The target was a PRD domain-containing protein from Lactobacillaceae.

Target sequence: MAVGVTTIIKEVEDLVKDYFHTEFDEQSLNYYRFITHLKFFAQRILLGKHYDDDEDADLLKTLQVRYAKPYACTLKIQAFIQTKYHFEINNSELLYLTVHINRLVRNL

Starting binder sequence: MSSFYLDILESIIEKEIKKNAENSESEKKEKDIAKDMIEIFEELVEEDPSNEEAALRFVLRRFRSEVELIKDEEKKKKKQ

Structure prediction before any mutation:
Amino acid sequence: MAVGVTTIIKEVEDLVKDYFHTEFDEQSLNYYRFITHLKFFAQRILLGKHYDDDEDADLLKTLQVRYAKPYACTLKIQAFIQTKYHFEINNSELLYLTVHINRLVRNL
Amino acid sequence: MSSFYLDILESIIEKEIKKNAENSESEKKEKDIAKDMIEIFEELVEEDPSNEEAALRFVLRRFRSEVELIKDEEKKKKKQ
């Protein structure tokens, strides 16, 4: 049976919840945006569609210090996705996930 | 100055939504993405103002990619 977009969203959401030992307000705008972006992320994984642009390494480096915990969480997501789905997560995807995870957890 | 790049970003996105959106529903989805991309741009520039050009290019690529996925979903919806 095909593993769908919803399964990947759930798996990533659970990784974030476990990393931060928290639940999210499913009525919040930040949650809506996070899930919306996870949908697009999951679609790219299932299609095997990558961004072929490494320009984002400097931007990501800027965030690694200030957003250290969201970045560390993103690296766990990277390991999981690469292991289970054999999809390489590049700097553009790491940056994208880190920003959205930070928004979700910065007020907890 | 972040206001110049922000004005450029907003102008490009506004023009692209006008060209891309086929109805009020898709226009609303594209505007939601646009708000998110503007906020991401502002966060990246706030962290380091020298990020302005790189942040602009990053959020525009993301905006266009997500709009393309919306268009693909719209096509599947019409077939059903």

Every structure and outcome described here was computed, and none was measured experimentally.

## Candidate 1

Combining D32N and D36Q in the binder's second helix was expected to hurt substantially, and no reliable pose emerged. Binder Asp32 had only grazed target Tyr32, whereas Asp36 had packed against target Arg33 and His37, hydrogen-bonded to His37 and His100, and formed a salt bridge with Arg103. Both amides removed negative charge near a basic surface, but their separate effects were unresolved. The starting design remained the current lead.

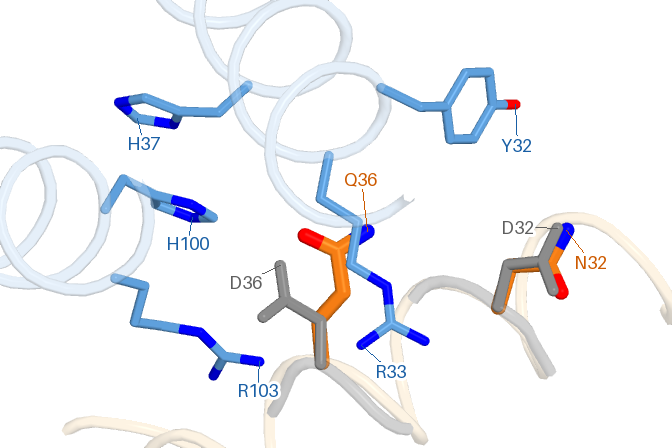
D32N and D36Q near target Tyr32, Arg33, His37, His100 and Arg103, with old side chains gray, new ones orange and target residues blue. Throughout, dashed lines are the polar contacts of just the one model drawn; the text counts only contacts that most of the models share.

## Candidate 2

The predicted effect of E43D with L44K was strongly negative. In the current lead, binder Glu43 paired with target Arg103 and Arg106, and binder Leu44 rested on target Leu63. Aspartate may have been too short to reach the arginines, while lysine brought charge to a hydrophobic contact. The candidate could not be placed confidently and was discarded.

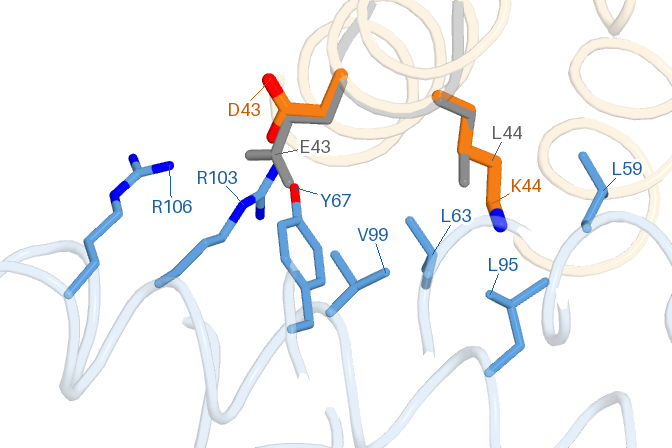
E43D and L44K, overlaid on the earlier pose, near target Leu63, Arg103 and Arg106.

## Candidate 3

The candidate carrying I40F and R62Y underperformed in silico and was set aside, its pose uncertain. Binder Ile40 had packed against target Tyr96 and Val99, where a phenyl ring may have fitted poorly. Binder Arg62, in the third helix, had lain against target Tyr51 and Tyr96, hydrogen-bonding to Tyr51 and pairing with Glu93. Tyrosine could not preserve that salt bridge, although it removed a like charge near target Arg44.

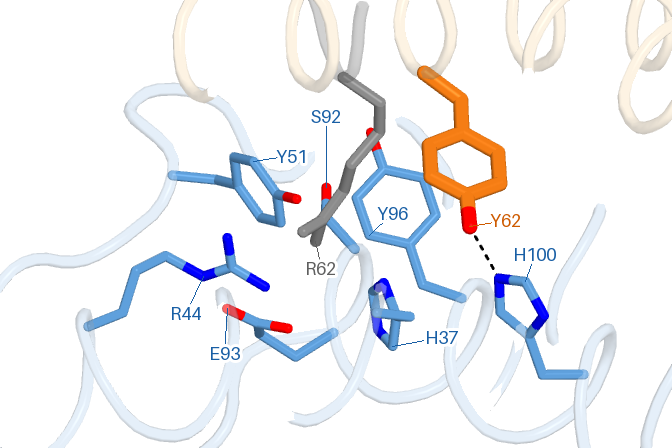
R62Y among target Arg44, Tyr51, Glu93 and Tyr96.

## Candidate 4

Together, E39V and I40L were expected to hurt, and they were not retained. Valine could not reproduce the salt bridges from binder Glu39 to target Arg33 and Arg103. Leucine kept binder position 40 hydrophobic but changed the branching presented to target Tyr96 and Val99. Without a dependable pose, lost charge could not be distinguished from altered shape.

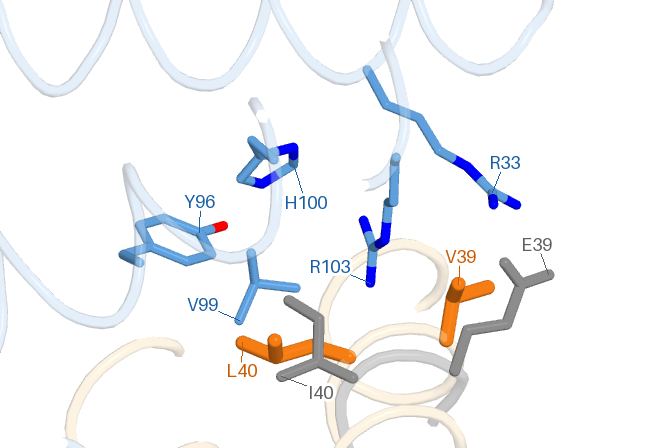
E39V and I40L beside target Arg33, Tyr96, Val99 and Arg103.

## Candidate 5

With E68D and L69H, the predicted effect was roughly neutral, and the current lead stood. Binder position 68 lost only a marginal contact with target Lys49. Binder His69 packed on target Phe40, as leucine had, and added hydrogen bonds to target Gln43 and Arg44. These gains may have been offset elsewhere, since binder Ile33 left target Phe40, and binder Arg62 and Glu66 lost their respective hydrogen bonds to target Tyr51 and Tyr96.

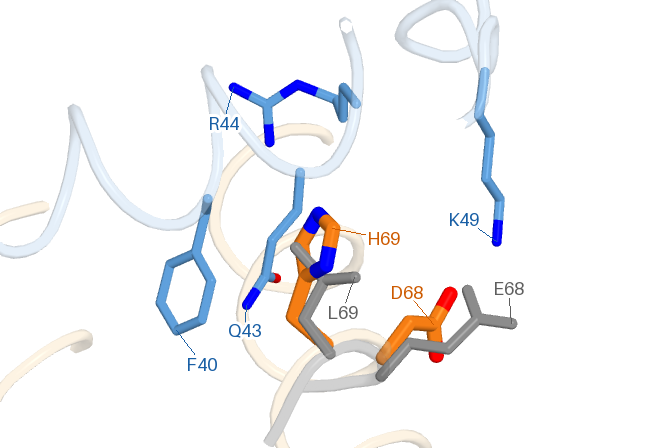
E68D and L69H near target Phe40, Gln43, Arg44 and Lys49.

## Candidate 6

F58D and R62F underperformed severely in silico, yielding no credible pose, and were dropped. Binder Phe58 had nestled among target Asp56, Leu59, Leu95 and Tyr96. An aspartate there would put negative charge against hydrophobic side chains and beside another acid. At binder position 62, phenylalanine could supply neither the hydrogen bond nor the salt bridge of arginine, so either substitution could have contributed.

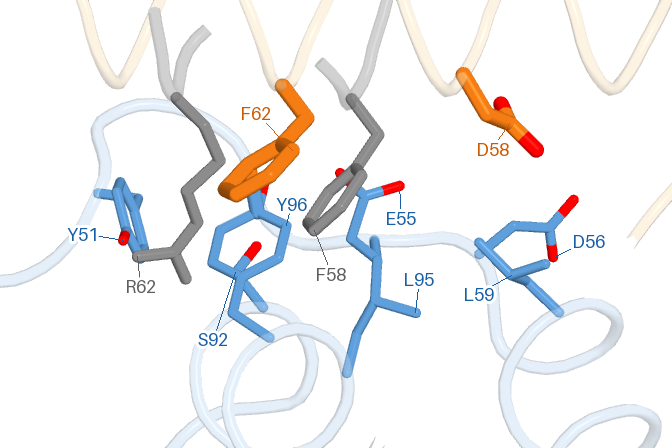
F58D and R62F near target Tyr51, Asp56, Leu59, Leu95 and Tyr96.

## Candidate 7

A strongly negative effect was predicted for D36R with E39I, and neither was kept. Both original binder acids had paired with target Arg103, and Glu39 also with target Arg33. Replacing them with a cation and a hydrocarbon plausibly turned attraction into repulsion, although the binding geometry was too uncertain to confirm this.

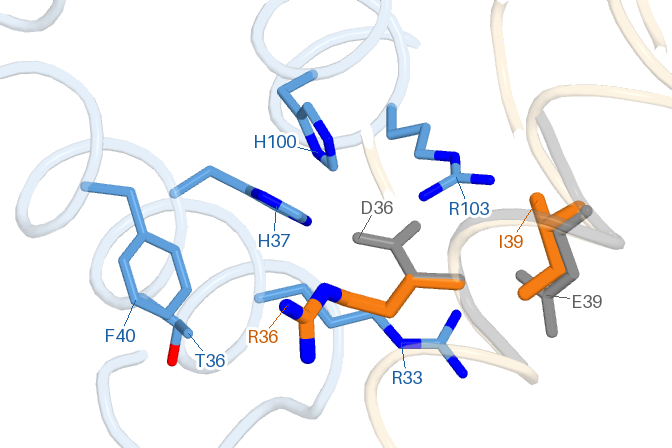
D36R and E39I, overlaid on the earlier pose, near target Arg33, His37, His100 and Arg103.

## Candidate 8

R61E and R62K were expected to hurt badly, so the current lead was unchanged. Binder Arg61 had formed salt bridges with target Asp53, Glu55 and Asp56, and glutamate would probably be repelled by this acidic loop. Binder Lys62 retained positive charge but lacked the flat guanidinium group suited to contacts with target Tyr51 and Tyr96. No pose was trustworthy.

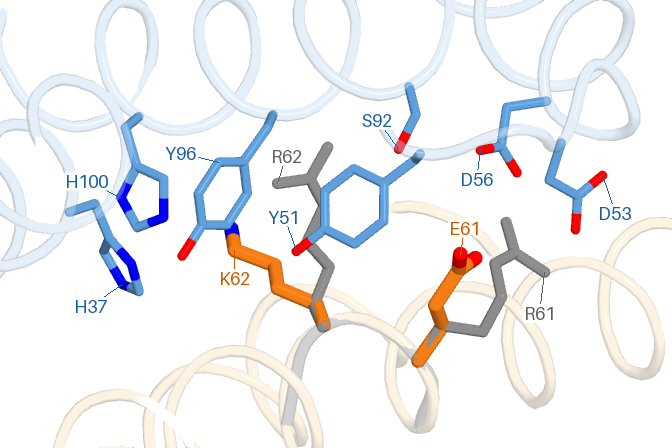
R61E and R62K, overlaid on the earlier pose, near target Tyr51, Asp53, Asp56 and Tyr96.

## Candidate 9

The pairing of K35R and F58E underperformed by a wide margin in silico and was rejected. K35R was a conservative substitution at a binder position that merely brushed target Arg33. F58E again replaced the ring lying against target Leu59, Leu95 and Tyr96 with an acid, making it the likelier, though unisolated, reason that no convincing complex formed.

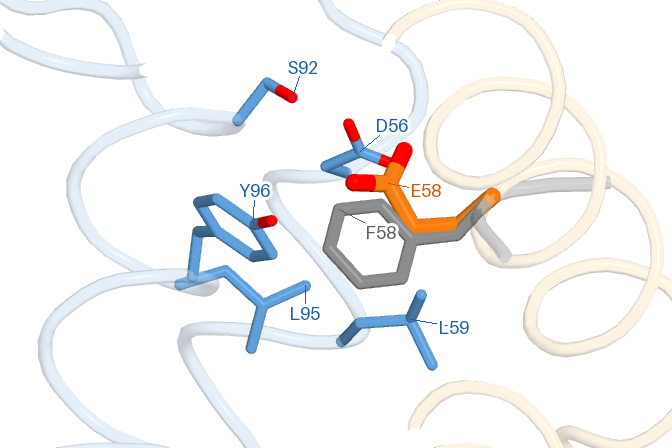
F58E, overlaid on the earlier pose, among target Asp56, Leu59, Leu95 and Tyr96.

## Candidate 10

For R61K with L69K, the predicted effect was sharply negative, and both were abandoned. Lysine preserved the charge of binder Arg61 but may have spanned target Asp53, Glu55 and Asp56 less effectively. At binder position 69, a flexible cation may have suited target Phe40 less well than leucine or histidine had. The pose remained unresolved.

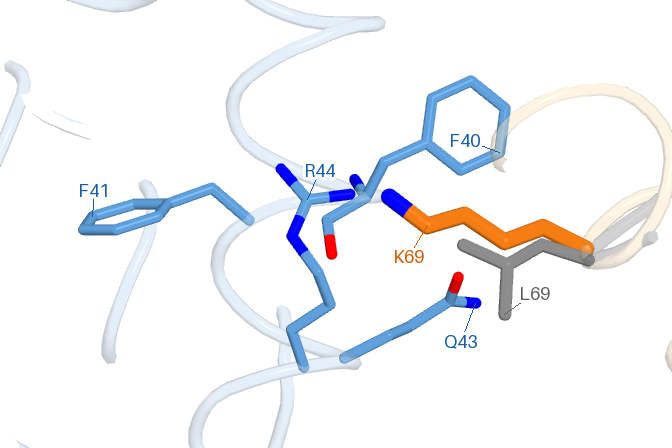
L69K, overlaid on the earlier pose, near target Phe40, Gln43 and Arg44.

## Candidate 11

S3E and M37A were expected neither to help nor to hurt appreciably, and were not adopted. Binder position 3, in the first helix, made no consistent target contact in either form. Alanine gave up the packing of binder Met37 on target Tyr96, suggesting that this contact was dispensable. Elsewhere, binder Glu47 gained a hydrogen bond to target Tyr67, while binder Arg61 lost target Asp53 and binder Arg62 lost its hydrogen bond to target Tyr51.

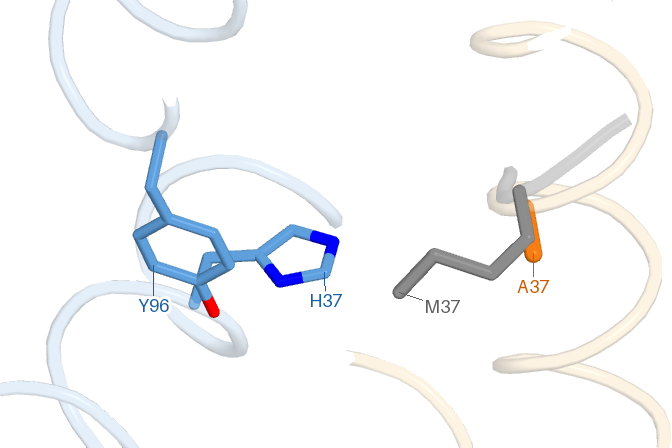
M37A beside target His37 and Tyr96.

## Candidate 12

The candidate bearing D36L and S50E outperformed the current lead in silico and replaced it. Binder Leu36 still packed on target Arg33, presumably along its aliphatic stem, but relinquished aspartate's bonds to target His37, His100 and Arg103. Those polar contacts therefore appeared inessential. Binder loop position 50 had no persistent target contact before or after, yet nearby Asp48 gained packing and a hydrogen bond with target Thr62. Binder Ile33, Asn51 and Phe58 lost their respective packing on target Phe40, Leu59 and Asp56. Neither substitution could be credited alone.

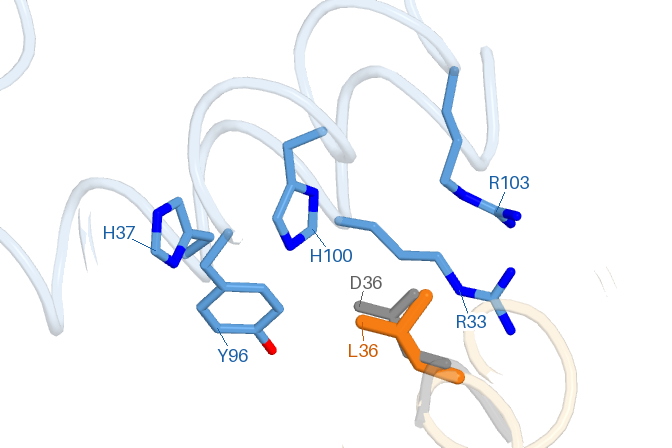
D36L near target Arg33, His37, His100 and Arg103.

## Candidate 13

Adding R61K and E68D was expected to hurt, and the current lead was retained. Binder Arg61 had bridged target Glu55 and Asp56, whereas lysine reached only Asp56. Binder position 68 stayed free of steady contacts. Binder Ile40 and Glu43 also lost their respective packing on target Tyr96 and Arg103, and binder Glu73 lost its hydrogen bond to target Gln43. Because E68D had appeared in an earlier neutral pair, R61K seemed the more probable cause.

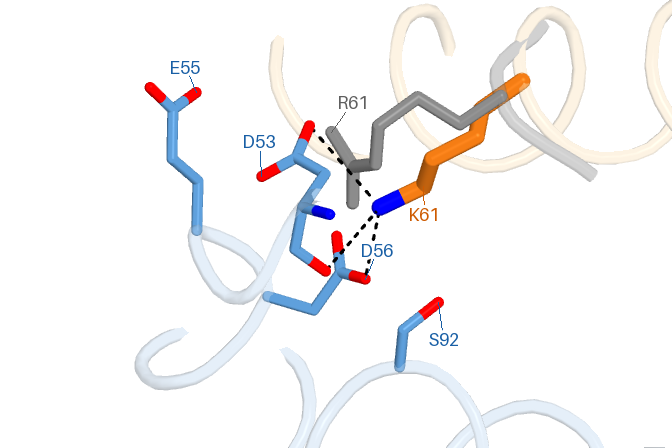
R61K facing target Asp53, Glu55 and Asp56.

## Candidate 14

The predicted effect of S24P with E68Y was positive, and this candidate became the current lead. Neither binder position contacted the target consistently, before or after. Binder Arg62 no longer lay close to target Arg44, possibly easing repulsion, but binder Ile40 lost its packing on target Tyr96 and binder Ser65 its hydrogen bond to target Tyr51. The contacts did not clearly explain the gain, which might instead have reflected proline stiffening the backbone early in the second helix.

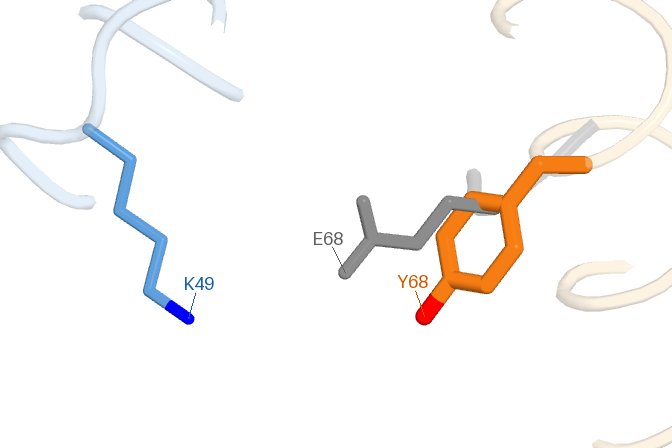
E68Y near target Lys49.

## Candidate 15

K29L and E30M, both in the second helix, underperformed heavily in silico and were not carried forward. Neither original binder residue had engaged the target steadily. Leu29 only skimmed target Tyr32, and Met30 found no lasting partner. Binder Asp32 and Arg62 gained salt bridges to target Arg33 and Glu93, respectively, but Arg62 again approached target Arg44, and binder Asp48 lost its hydrogen bond to target Thr62. These mixed changes left the size of the decline unexplained.

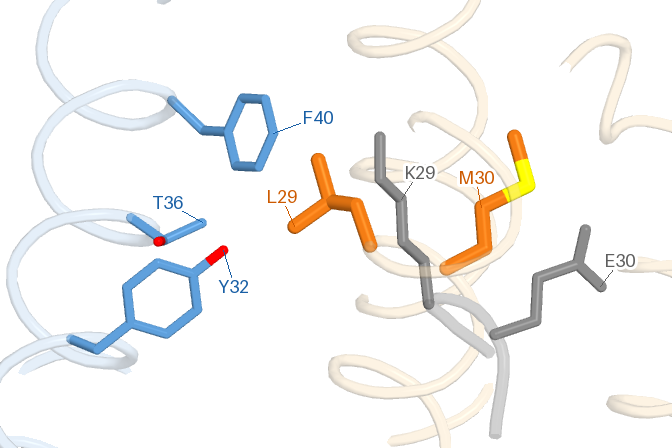
K29L and E30M near target Tyr32, Thr36 and Phe40.

## Candidate 16

The combination of K35E and E39D was expected to hurt considerably, leaving no secure pose and the current lead in place. K35E reversed a binder charge at the fringe of target Arg33. E39D kept its charge but shortened the binder side chain linking target Arg33 and Arg103, suggesting that reach mattered, although the substitutions were not tested apart.

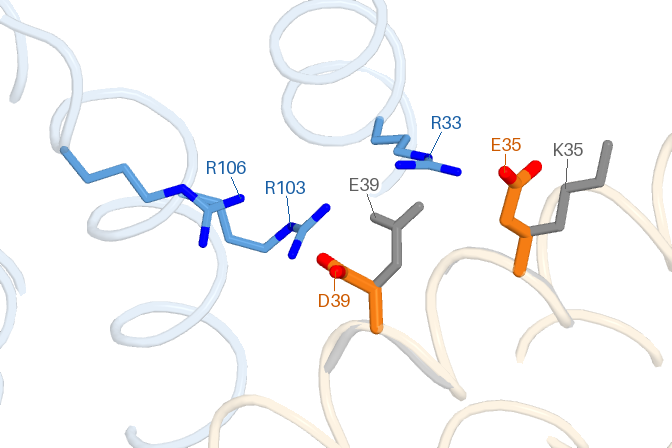
K35E and E39D, overlaid on the earlier pose, near target Arg33, Arg103 and Arg106.

## The final design and the target's preferences

The best design was candidate 14, carrying S24P, D36L, S50E and E68Y. Its interface was modelled confidently, and it far outperformed the starting design in silico.

Final binder sequence: MSSFYLDILESIIEKEIKKNAENPESEKKEKDIAKLMIEIFEELVEEDPENEEAALRFVLRRFRSEVYLIKDEEKKKKKQ

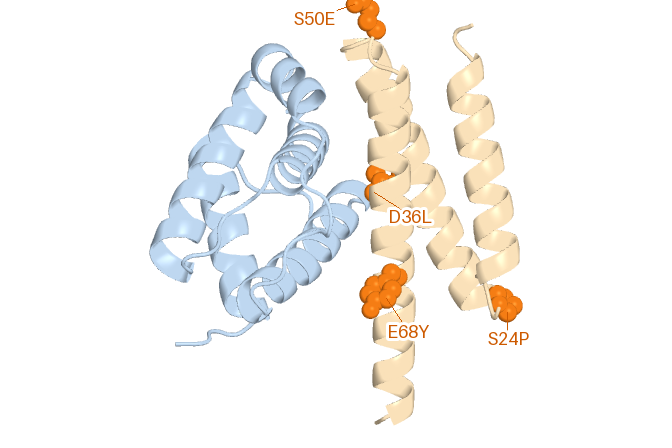
The final complex, with the target pale blue, the binder pale orange and side chains differing from the start as orange spheres.

The predictions favored long acids facing the target's basic residues: binder Glu39 against Arg33 and Arg103, and binder Glu43 against Arg103 and Arg106. Binder Glu47 and Glu73, never varied, similarly paired with target Arg66 and Lys39. Opposite the acidic loop of target Asp53, Glu55 and Asp56, they favored arginine at binder position 61, with Arg62 alongside on target Tyr51 and Tyr96.

Hydrophobic packing completed the modelled interface, with binder Phe58 on target Leu95 and Tyr96, binder Ile40 on target Val99, binder Leu44 on target Leu63, and binder Leu69 on target Phe40. Binder position 36 accommodated leucine against target Arg33 and Arg103, while positions 37 and 69 tolerated alanine and histidine, respectively.

Although every substitution was assessed in a pair, the predictions argued against shortening binder Glu39 or Glu43, replacing Arg61 or Arg62 even with lysine, reshaping Ile40, and placing charge at positions 44, 58 or 69. They also disfavored the combined hydrophobic substitutions at binder positions 29 and 30, a caution that residues without steady target contacts could still matter.